# Mutations in a minibinder against a bacterial universal stress protein

Target, a bacterial universal stress protein: MQKILVAHDGSKSSDKALKKAVELAINFNASLTVLAVIPELYLTELTDIDRNRIFEALSRETTEAMEKIRKSLSGKSIEVKTLIRQGDPAEKILETAQKMKADLIVTGSHGRHGTKKFLLGSVSSKIVDYSKCPVLVVK

Starting binder: SDENLIELDLLMHRIARDADGKKDFKKLLKKNSKKLDKFIKKSQDPAYARRIFNAYTRQWSKEFAEAEKAAQ

Predicted starting complex, target first:
Amino acid sequence: MQKILVAHDGSKSSDKALKKAVELAINFNASLTVLAVIPELYLTELTDIDRNRIFEALSRETTEAMEKIRKSLSGKSIEVKTLIRQGDPAEKILETAQKMKADLIVTGSHGRHGTKKFLLGSVSSKIVDYSKCPVLVVK
Amino acid sequence: SDENLIELDLLMHRIARDADGKKDFKKLLKKNSKKLDKFIKKSQDPAYARRIFNAYTRQWSKEFAEAEKAAQ
Repeated sequence: MQKILVAHDGSKSSDKALKKAVELAINFNASLTVLAVIPELYLTELTDIDRNRIFEALSRETTEAMEKIRKSLSGKSIEVKTLIRQGDPAEKILETAQKMKADLIVTGSHGRHGTKKFLLGSVSSKIVDYSKCPVLVVK
Repeated sequence: SDENLIELDLLMHRIARDADGKKDFKKLLKKNSKKLDKFIKKSQDPAYARRIFNAYTRQWSKEFAEAEKAAQ
């Protein structure tokens, strides 16, 4: 196991997934890629100016979060990359895993708009269904 | 720039991220109602900020309801 991809959206579920991915990366001497996907909003009430404002605000918040993650891991003996993408979360996670030839995808059980009443959220369910590599869902 | 509108956007996204279903989404909106009202009232255009807030609420309430239906 050499390349681990973990999806992180700032939720408590994704924080648990990140902690597990770090443990695995250390134990296997694997590289860790932390991926954040900024989802697109399709609200008819929003103008292009609104969409740009929202994207810029979320991008700044996401960049700050990724910087904090990178700093928190700098004392650990692992290679860490952070990536930010925009689009459909499941699609971008699967695309990134394929391009980097990830050995493992680590994800939380639920995303931003999921509910804990279900076993898997829509994003994690799609990753499990369509991934070409092993998927670890952290509860 | 309209810092209060930006703070409204960010808080609404955090609420949607942290909510556990439609009922919990409504609970979190209520819990944050003072902050949300402050951002709306202090924005450069409070009527517009209210419309944006309503759009978020409507869209995510619909998405939570659809997710619960699909799991049945």

All structures here are computed rather than measured, as is every judgment that binding rises, falls or holds.

## Helix 2 and the contacts of helices 1 and 3

The first mutant, p.Lys23Ala/p.Lys27Arg/p.Phe39Tyr, alters helix 2 residues that have no lasting contact with the target. Under these mutations, predicted affinity goes down. The new side chains also stay clear, but binder Asp9 loses its salt bridge to target Arg53, and binder Tyr48 gains a hydrogen bond to the target Thr47 backbone. Any effect appears indirect.

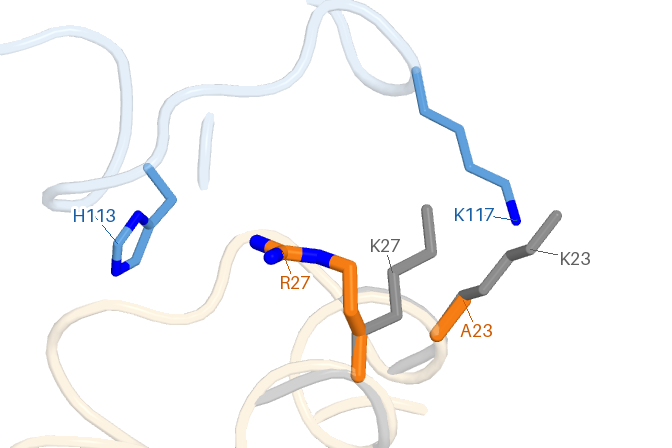
p.Lys23Ala and p.Lys27Arg with target His113 and Lys117, the old binder overlaid on the new pose; in close-ups, old side chains are gray, new ones orange and target residues blue. These views use one predicted model apiece and draw its polar contacts as dashes; the text goes by what most predictions agree on, which may be fewer bonds.

In p.Arg17Lys/p.Asp20Leu, the original arginine lies against target Gly10, Ser11 and Arg112, and the aspartate hydrogen-bonds to target Thr115 and the Lys116 backbone. This sequence is predicted to bind much more loosely. No reliable complex emerges. Lysine lacks arginine's broad guanidinium group and leucine's side chain cannot hydrogen-bond, so either could contribute.

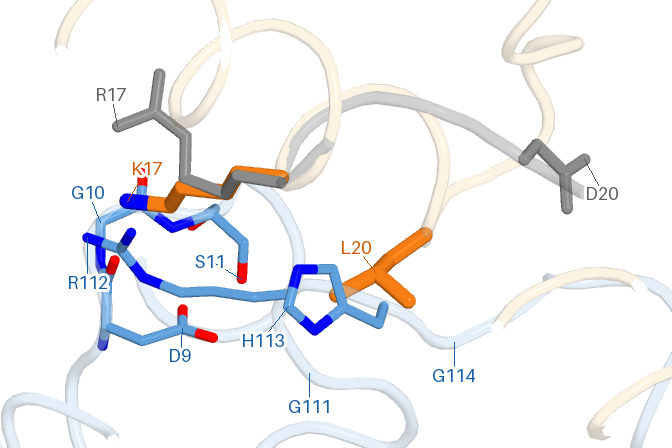
p.Arg17Lys and p.Asp20Leu on the earlier pose, with target Asp9 to Ser11 and Gly111 to Gly114.

The mutant p.Leu10Trp/p.His13Leu/p.Ala55Glu replaces Leu10, which touches target Ala57 and Leu58, His13, which also touches Leu58, and Ala55, beside target Glu45. When these enter the current lead, modelled binding declines sharply. The placement is uncertain; tryptophan may crowd the target helix, and glutamate may repel Glu45.

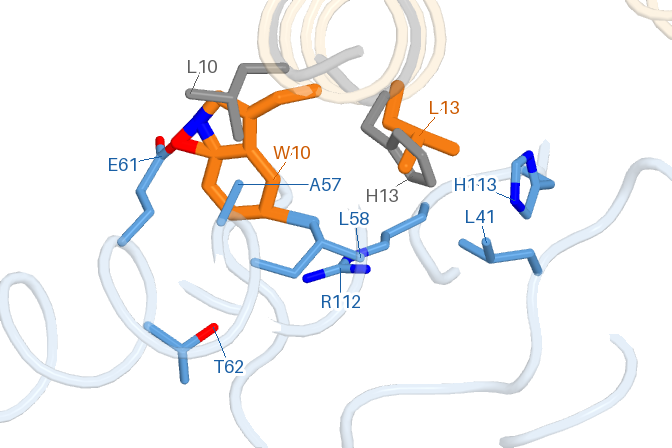
p.Leu10Trp and p.His13Leu near target Leu41, Ala57, Leu58, Glu61, Arg112 and His113.

Next is p.Asp9Ser/p.Gln59Lys/p.Trp60Tyr. Binder Asp9 pairs with target Arg53, Gln59 rests on target Leu43, and Trp60 lies against and hydrogen-bonds to target His113. This form is predicted to grip much more tightly and becomes the current lead. Ser9 now meets target Ile54, Lys59 keeps the Leu43 contact, and Tyr60 grazes target Leu41, which binder His13 also reaches. Smaller residues at 9 and 60 may let the helices settle onto nonpolar surface, though no single mutation can be credited.

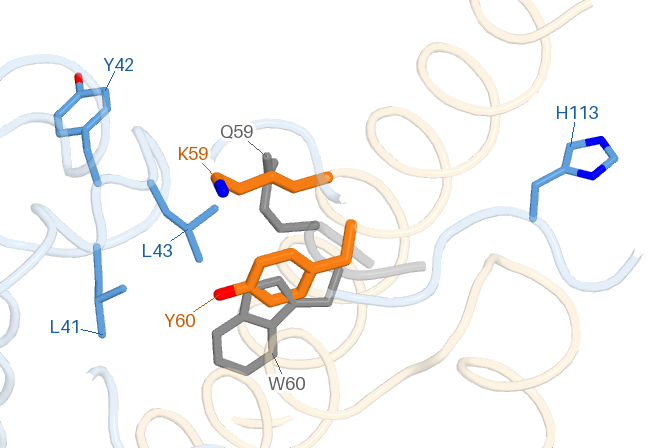
p.Gln59Lys and p.Trp60Tyr with target Leu41, Tyr42, Leu43 and His113.

## Around target Glu61 and Asp50

In p.Leu10Tyr/p.Arg14Tyr/p.Ala67Phe, the outgoing Leu10 touches target Leu58, Arg14 forms a salt bridge with target Glu61, and Ala67 has no regular partner. Computed affinity drops steeply. The model offers no dependable arrangement, but tyrosine cannot replace the charge at 14, and all three substitutions introduce bulky rings.

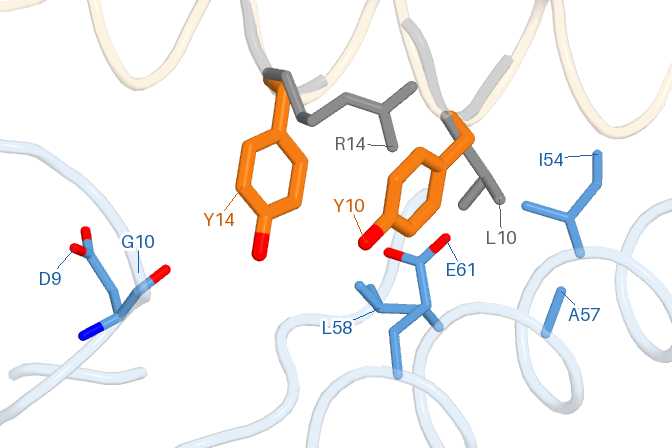
p.Leu10Tyr and p.Arg14Tyr on the earlier pose, with target Asp9, Gly10, Ile54, Ala57, Leu58 and Glu61.

The mutant p.Arg14Lys/p.Ile52Pro changes that same arginine and an isoleucine lying against target Glu45 and Leu46. The sequence is expected to bind far more loosely, and its position on the target is unresolved. Lysine preserves the charge, so the likelier cause is proline, which removes a backbone hydrogen bond within helix 3.

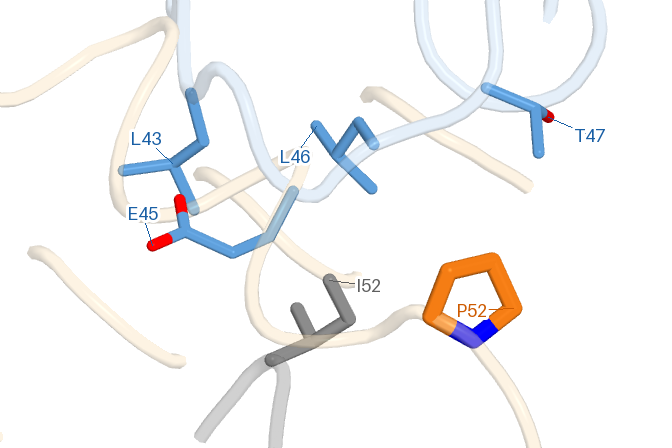
p.Ile52Pro on the earlier pose, with target Leu43, Glu45, Leu46 and Thr47.

With p.Arg14Val/p.Tyr48Phe/p.Glu68Gln, the mutated residues are the partner of target Glu61, a tyrosine hydrogen-bonded to target Asp50 and the Thr47 backbone, and a glutamate now off the interface. In the current lead, these mutations reduce predicted binding. The binder docks differently, with Val14 skimming target Arg112 and His113 and Phe48 against target Asp50, Arg53 and Ile54. The lost polar bonds may have helped fix its orientation.

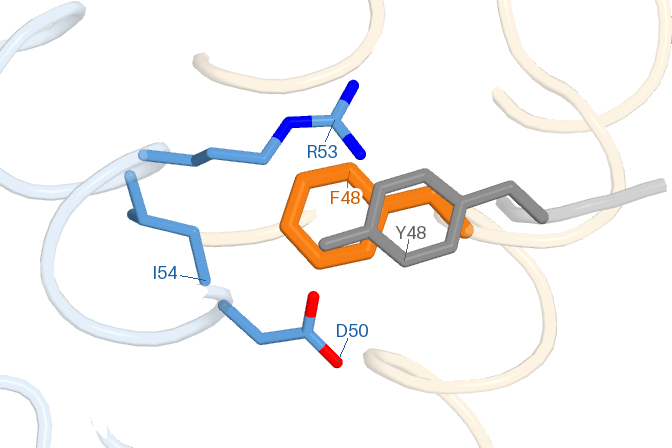
p.Tyr48Phe with target Asp50, Arg53 and Ile54, the old binder overlaid on the new pose.

## The binder's first loop and its flanking contacts

In p.Asp20Gly/p.Lys59Gln, Asp20 starts out touching target Gly111 and hydrogen-bonding to the Arg112 backbone, while Lys59 rests on target Leu43. This form grips more tightly in the prediction and is carried forward as the current lead. Gly20 only brushes target His110 and Leu119. The restored Gln59 touches target Leu41 as well as Leu43, and binder Tyr56 and Tyr60 close on Leu41. Glycine may relax the loop, or glutamine may suit this patch better; the two effects are not separated.

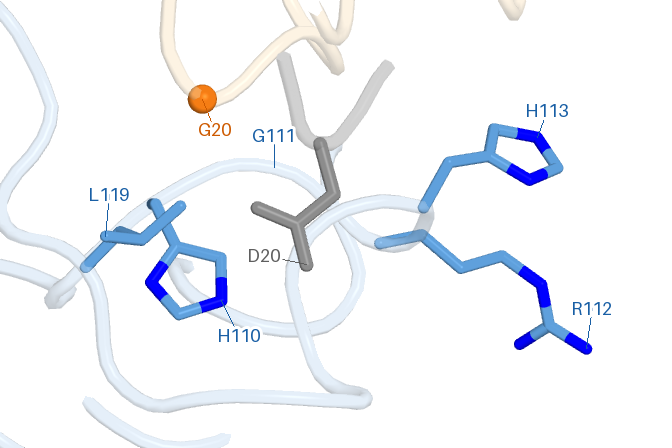
p.Asp20Gly with target His110, Gly111, Arg112, His113 and Leu119.

The mutant p.Leu10Lys/p.Leu28Met/p.Phe64Val replaces Leu10, now against target Ala57, Leu58 and Glu61, and two residues without persistent contacts. Predicted affinity falls. Lys10 gains a salt bridge to Glu61 but leaves Ala57, Met28 grazes target His113, and Val64 stays clear. An extra ion pair may not make up for leucine's nonpolar fit, although the other mutations could also matter.

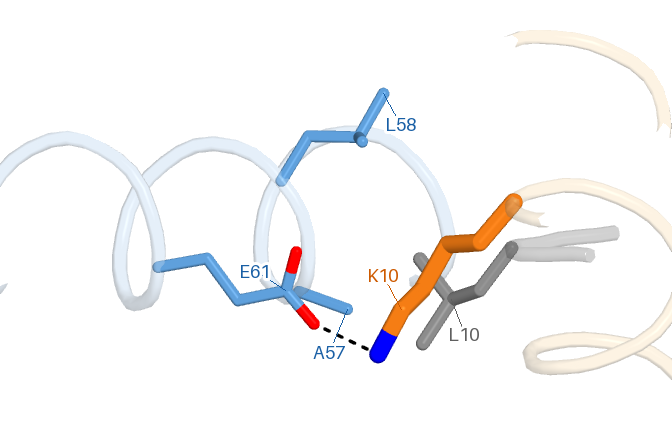
p.Leu10Lys with target Ala57, Leu58 and Glu61.

In p.Ala19Leu/p.Tyr48Phe, the loop alanine has no target partner, while the tyrosine bonds to target Thr47 and Asp50. The sequence is predicted to bind more loosely. Leu19 makes no lasting contact, and the binder again shifts, placing Phe48 against target Asp50, Arg53 and Ile54. A shift in both Phe48 mutants suggests that the tyrosine hydroxyl helps set the pose.

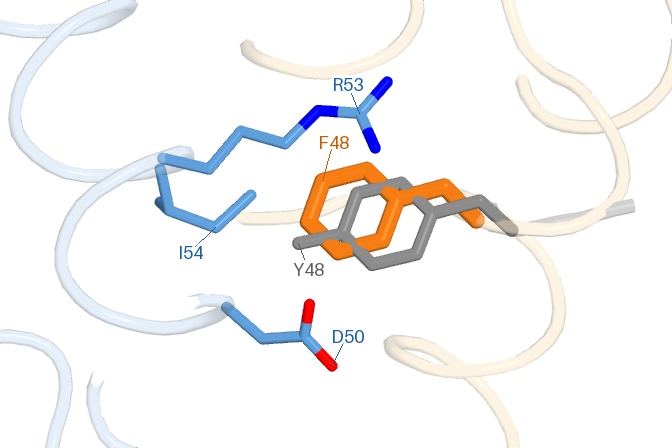
p.Tyr48Phe beside target Asp50, Arg53 and Ile54, with the old binder superimposed on the new pose.

## Helix 1 along target Ile54 and Leu58

The mutant p.Ser9Ala/p.Lys27Arg alters the serine against target Ile54 and a lysine away from the interface. When it is introduced, modelled binding holds about steady, and the current lead is retained. Ala9 keeps the Ile54 contact, Arg27 stays clear, and binder Ile6 meets target Arg53. The serine hydroxyl appears dispensable.

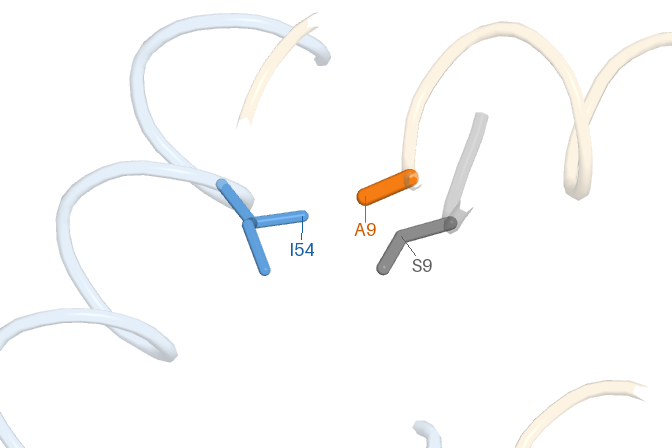
p.Ser9Ala with target Ile54.

In p.Leu10Tyr/p.Asp24Gln, the leucine spans target Ala57, Leu58 and Glu61, and the aspartate grazes target His113. This form is predicted to grip far less tightly. Tyr10 leaves Ala57 and hydrogen-bonds to Glu61, while binder Arg14 loses its salt bridge to that residue. Gln24 lies against His113. The tyrosine may displace a more valuable interaction than it supplies.

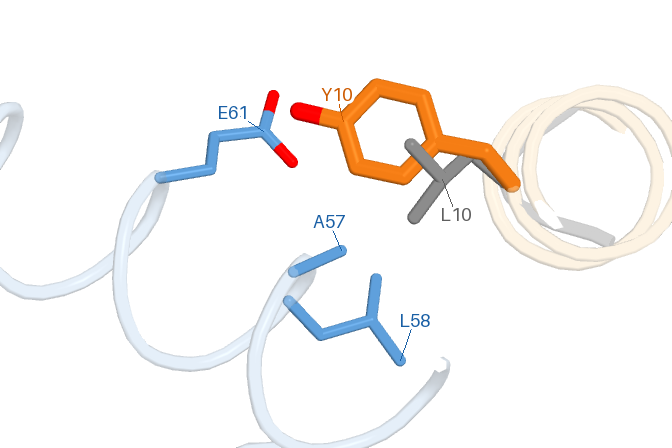
p.Leu10Tyr with target Ala57, Leu58 and Glu61.

The mutant p.Ser9Glu/p.Glu63Gln changes the serine at target Ile54 and a glutamate at the edge of target Leu41. Under these mutations, computed affinity goes down. Both replacements keep the same partners, so contacts explain little, though a longer, charged side chain may be unfavorable beside nonpolar Ile54.

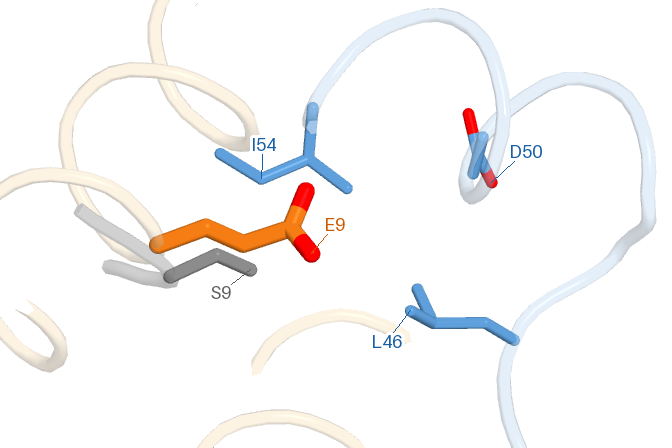
p.Ser9Glu with target Leu46, Asp50 and Ile54.

## Helix 3 along target Leu43 and Glu45

In p.Asp24Thr/p.Arg51Ile/p.Ala55Leu, Asp24 lightly touches target His113, Arg51 has no regular partner, and Ala55 sits against target Leu43 and Glu45. The sequence is expected to bind much more loosely. No trustworthy structure results, but leucine may be too large for the space alanine occupies.

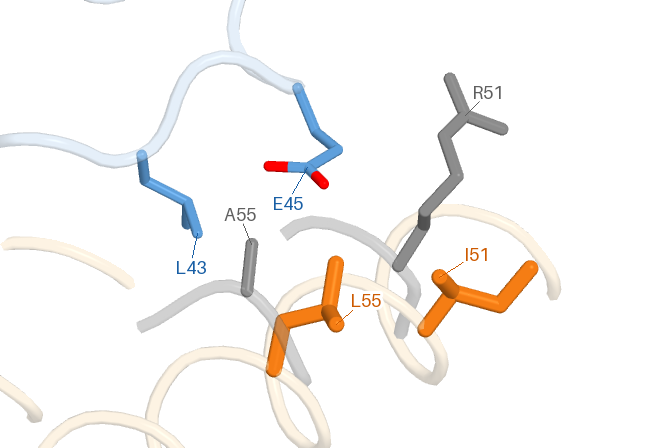
p.Arg51Ile and p.Ala55Leu with target Leu43 and Glu45.

The mutant p.Leu28Tyr/p.Ala55Ile replaces the same alanine and a leucine off the interface. With both in the current lead, predicted binding declines severely, and docking is again uncertain. Glutamate, leucine and isoleucine at 55 all accompany large losses, which suggests a size limit, although none appears alone.

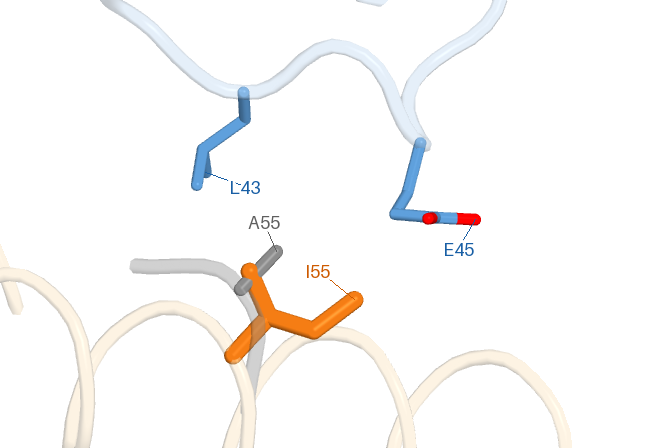
p.Ala55Ile with target Leu43 and Glu45.

In p.Ser9Leu/p.Ala19Ile/p.Arg58Pro, Ser9 touches target Ile54, Ala19 is free of the target, and Arg58 forms a salt bridge with target Glu45. This form grips far less tightly in the prediction and has no well-defined placement. Proline removes the charge and probably distorts helix 3, while leucine may crowd position 9.

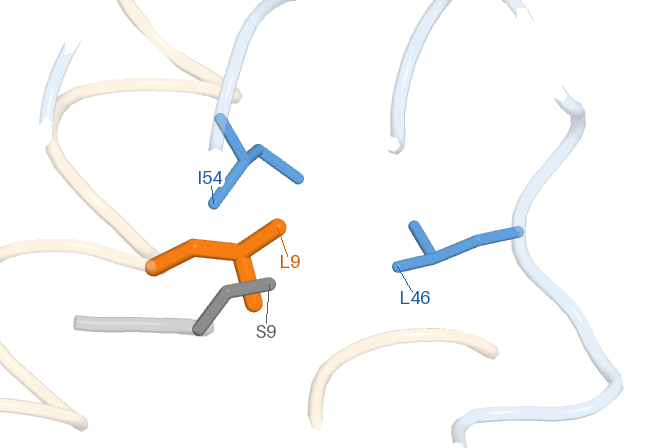
p.Ser9Leu with target Leu46 and Ile54.

## Edges of the interface

The mutant p.Ile6Val/p.Ser9Leu/p.Glu63Ala changes Ile6, which skims target Arg53, Ile54 and Ala57, along with Ser9 at target Ile54 and Glu63 near target Leu41. Predicted affinity goes down sharply. Val6 keeps the same light contacts and Ala63 has none. Leu9 reaches target Leu46 as well as Ile54, but binder Gln59 and Tyr60 lose Leu41. Bulk at 9 may pry helix 3 away from that patch.

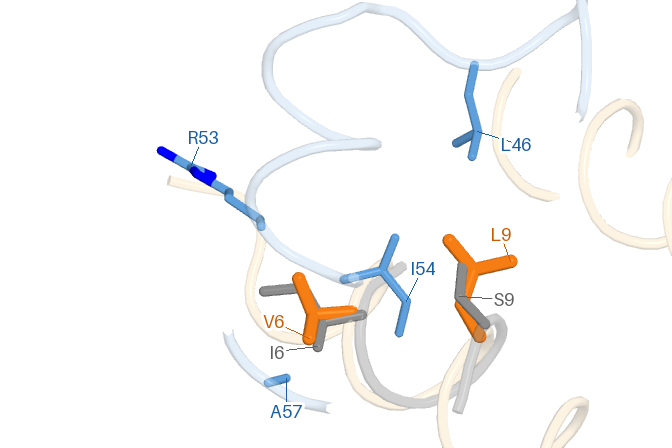
p.Ile6Val and p.Ser9Leu with target Leu46, Arg53, Ile54 and Ala57.

In p.Lys31Ser/p.Ala71Asn, neither original residue holds a contact with the target. The sequence is predicted to bind about as tightly, and the current lead stands. Ser31 stays clear, while Asn71 hydrogen-bonds to the backbone of target Leu120. A bond so near the binder's end may gain little over bonding to water.

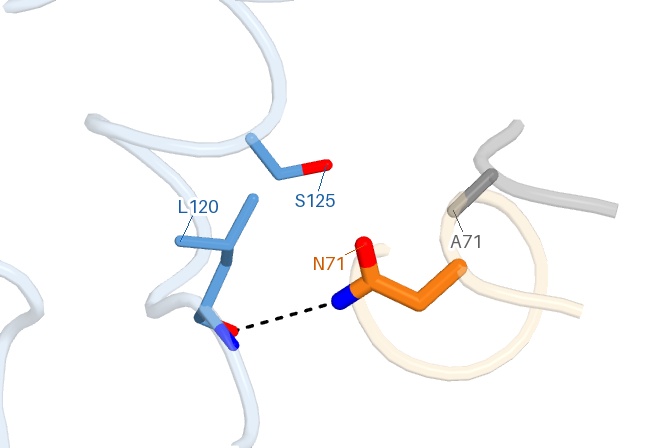
p.Ala71Asn with target Leu120 and Ser125.

The mutant p.Ala19Leu/p.Leu28Ile also alters two residues without target partners. When it is introduced, modelled binding declines. Neither replacement engages the target, but binder Arg17 loses target Ser11 and binder Ile6 gains target Arg53. A larger residue at 19 may disturb the loop, consistent with the other mutants there, though the contacts do not establish this.

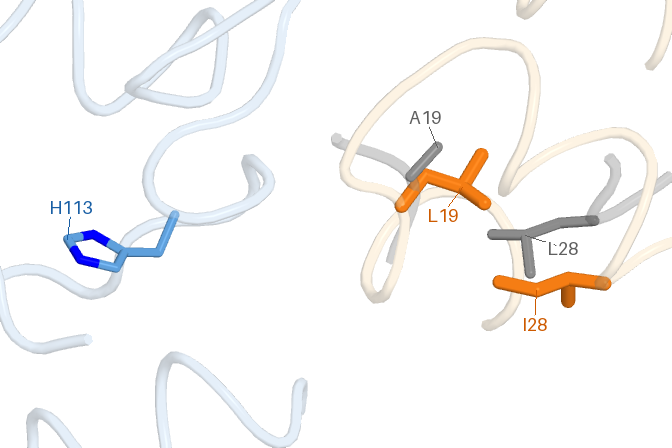
p.Ala19Leu and p.Leu28Ile with target His113.

## The resulting interface

The best design carries p.Asp9Ser/p.Asp20Gly/p.Trp60Tyr, with position 59 back at glutamine. It is predicted to bind far better than the starting binder, through a confidently modelled interface.

Final binder: SDENLIELSLLMHRIARDAGGKKDFKKLLKKNSKKLDKFIKKSQDPAYARRIFNAYTRQYSKEFAEAEKAAQ

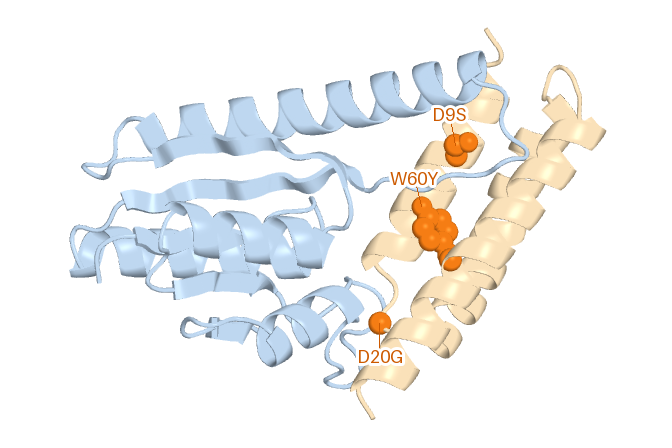
The whole final complex, with the target pale blue, the binder pale orange and side chains that differ from the start as orange spheres.

The predictions favor a close fit of helices 1 and 3, although most inferences rest on combined mutations. On helix 1, they favor serine or alanine at 9 against target Ile54, leucine at 10 against target Ala57 and Leu58, and arginine at 14 to pair with target Glu61. Binder His13 covers target Pro39 and Leu58, and binder Arg17 lies along target Asp9 to Ser11. In the following loop, small residues, Ala19 and Gly20, are favored.

On helix 3, the favored arrangement keeps the Tyr48 hydroxyl for target Thr47 and Asp50, nonpolar Ile52 at target Leu46, a small Ala55 beside target Leu43, and positive Arg58 for target Glu45. Binder Tyr56, Gln59 and Tyr60 cover the patch formed by target Leu41 and Leu43.

The predictions disfavor long or acidic side chains at 9, aromatic or charged ones at 10, bulk at 19 or 55, and proline within helix 3. Added hydrogen bonds or salt bridges bring no predicted gain in these mutants, particularly when they displace existing contacts.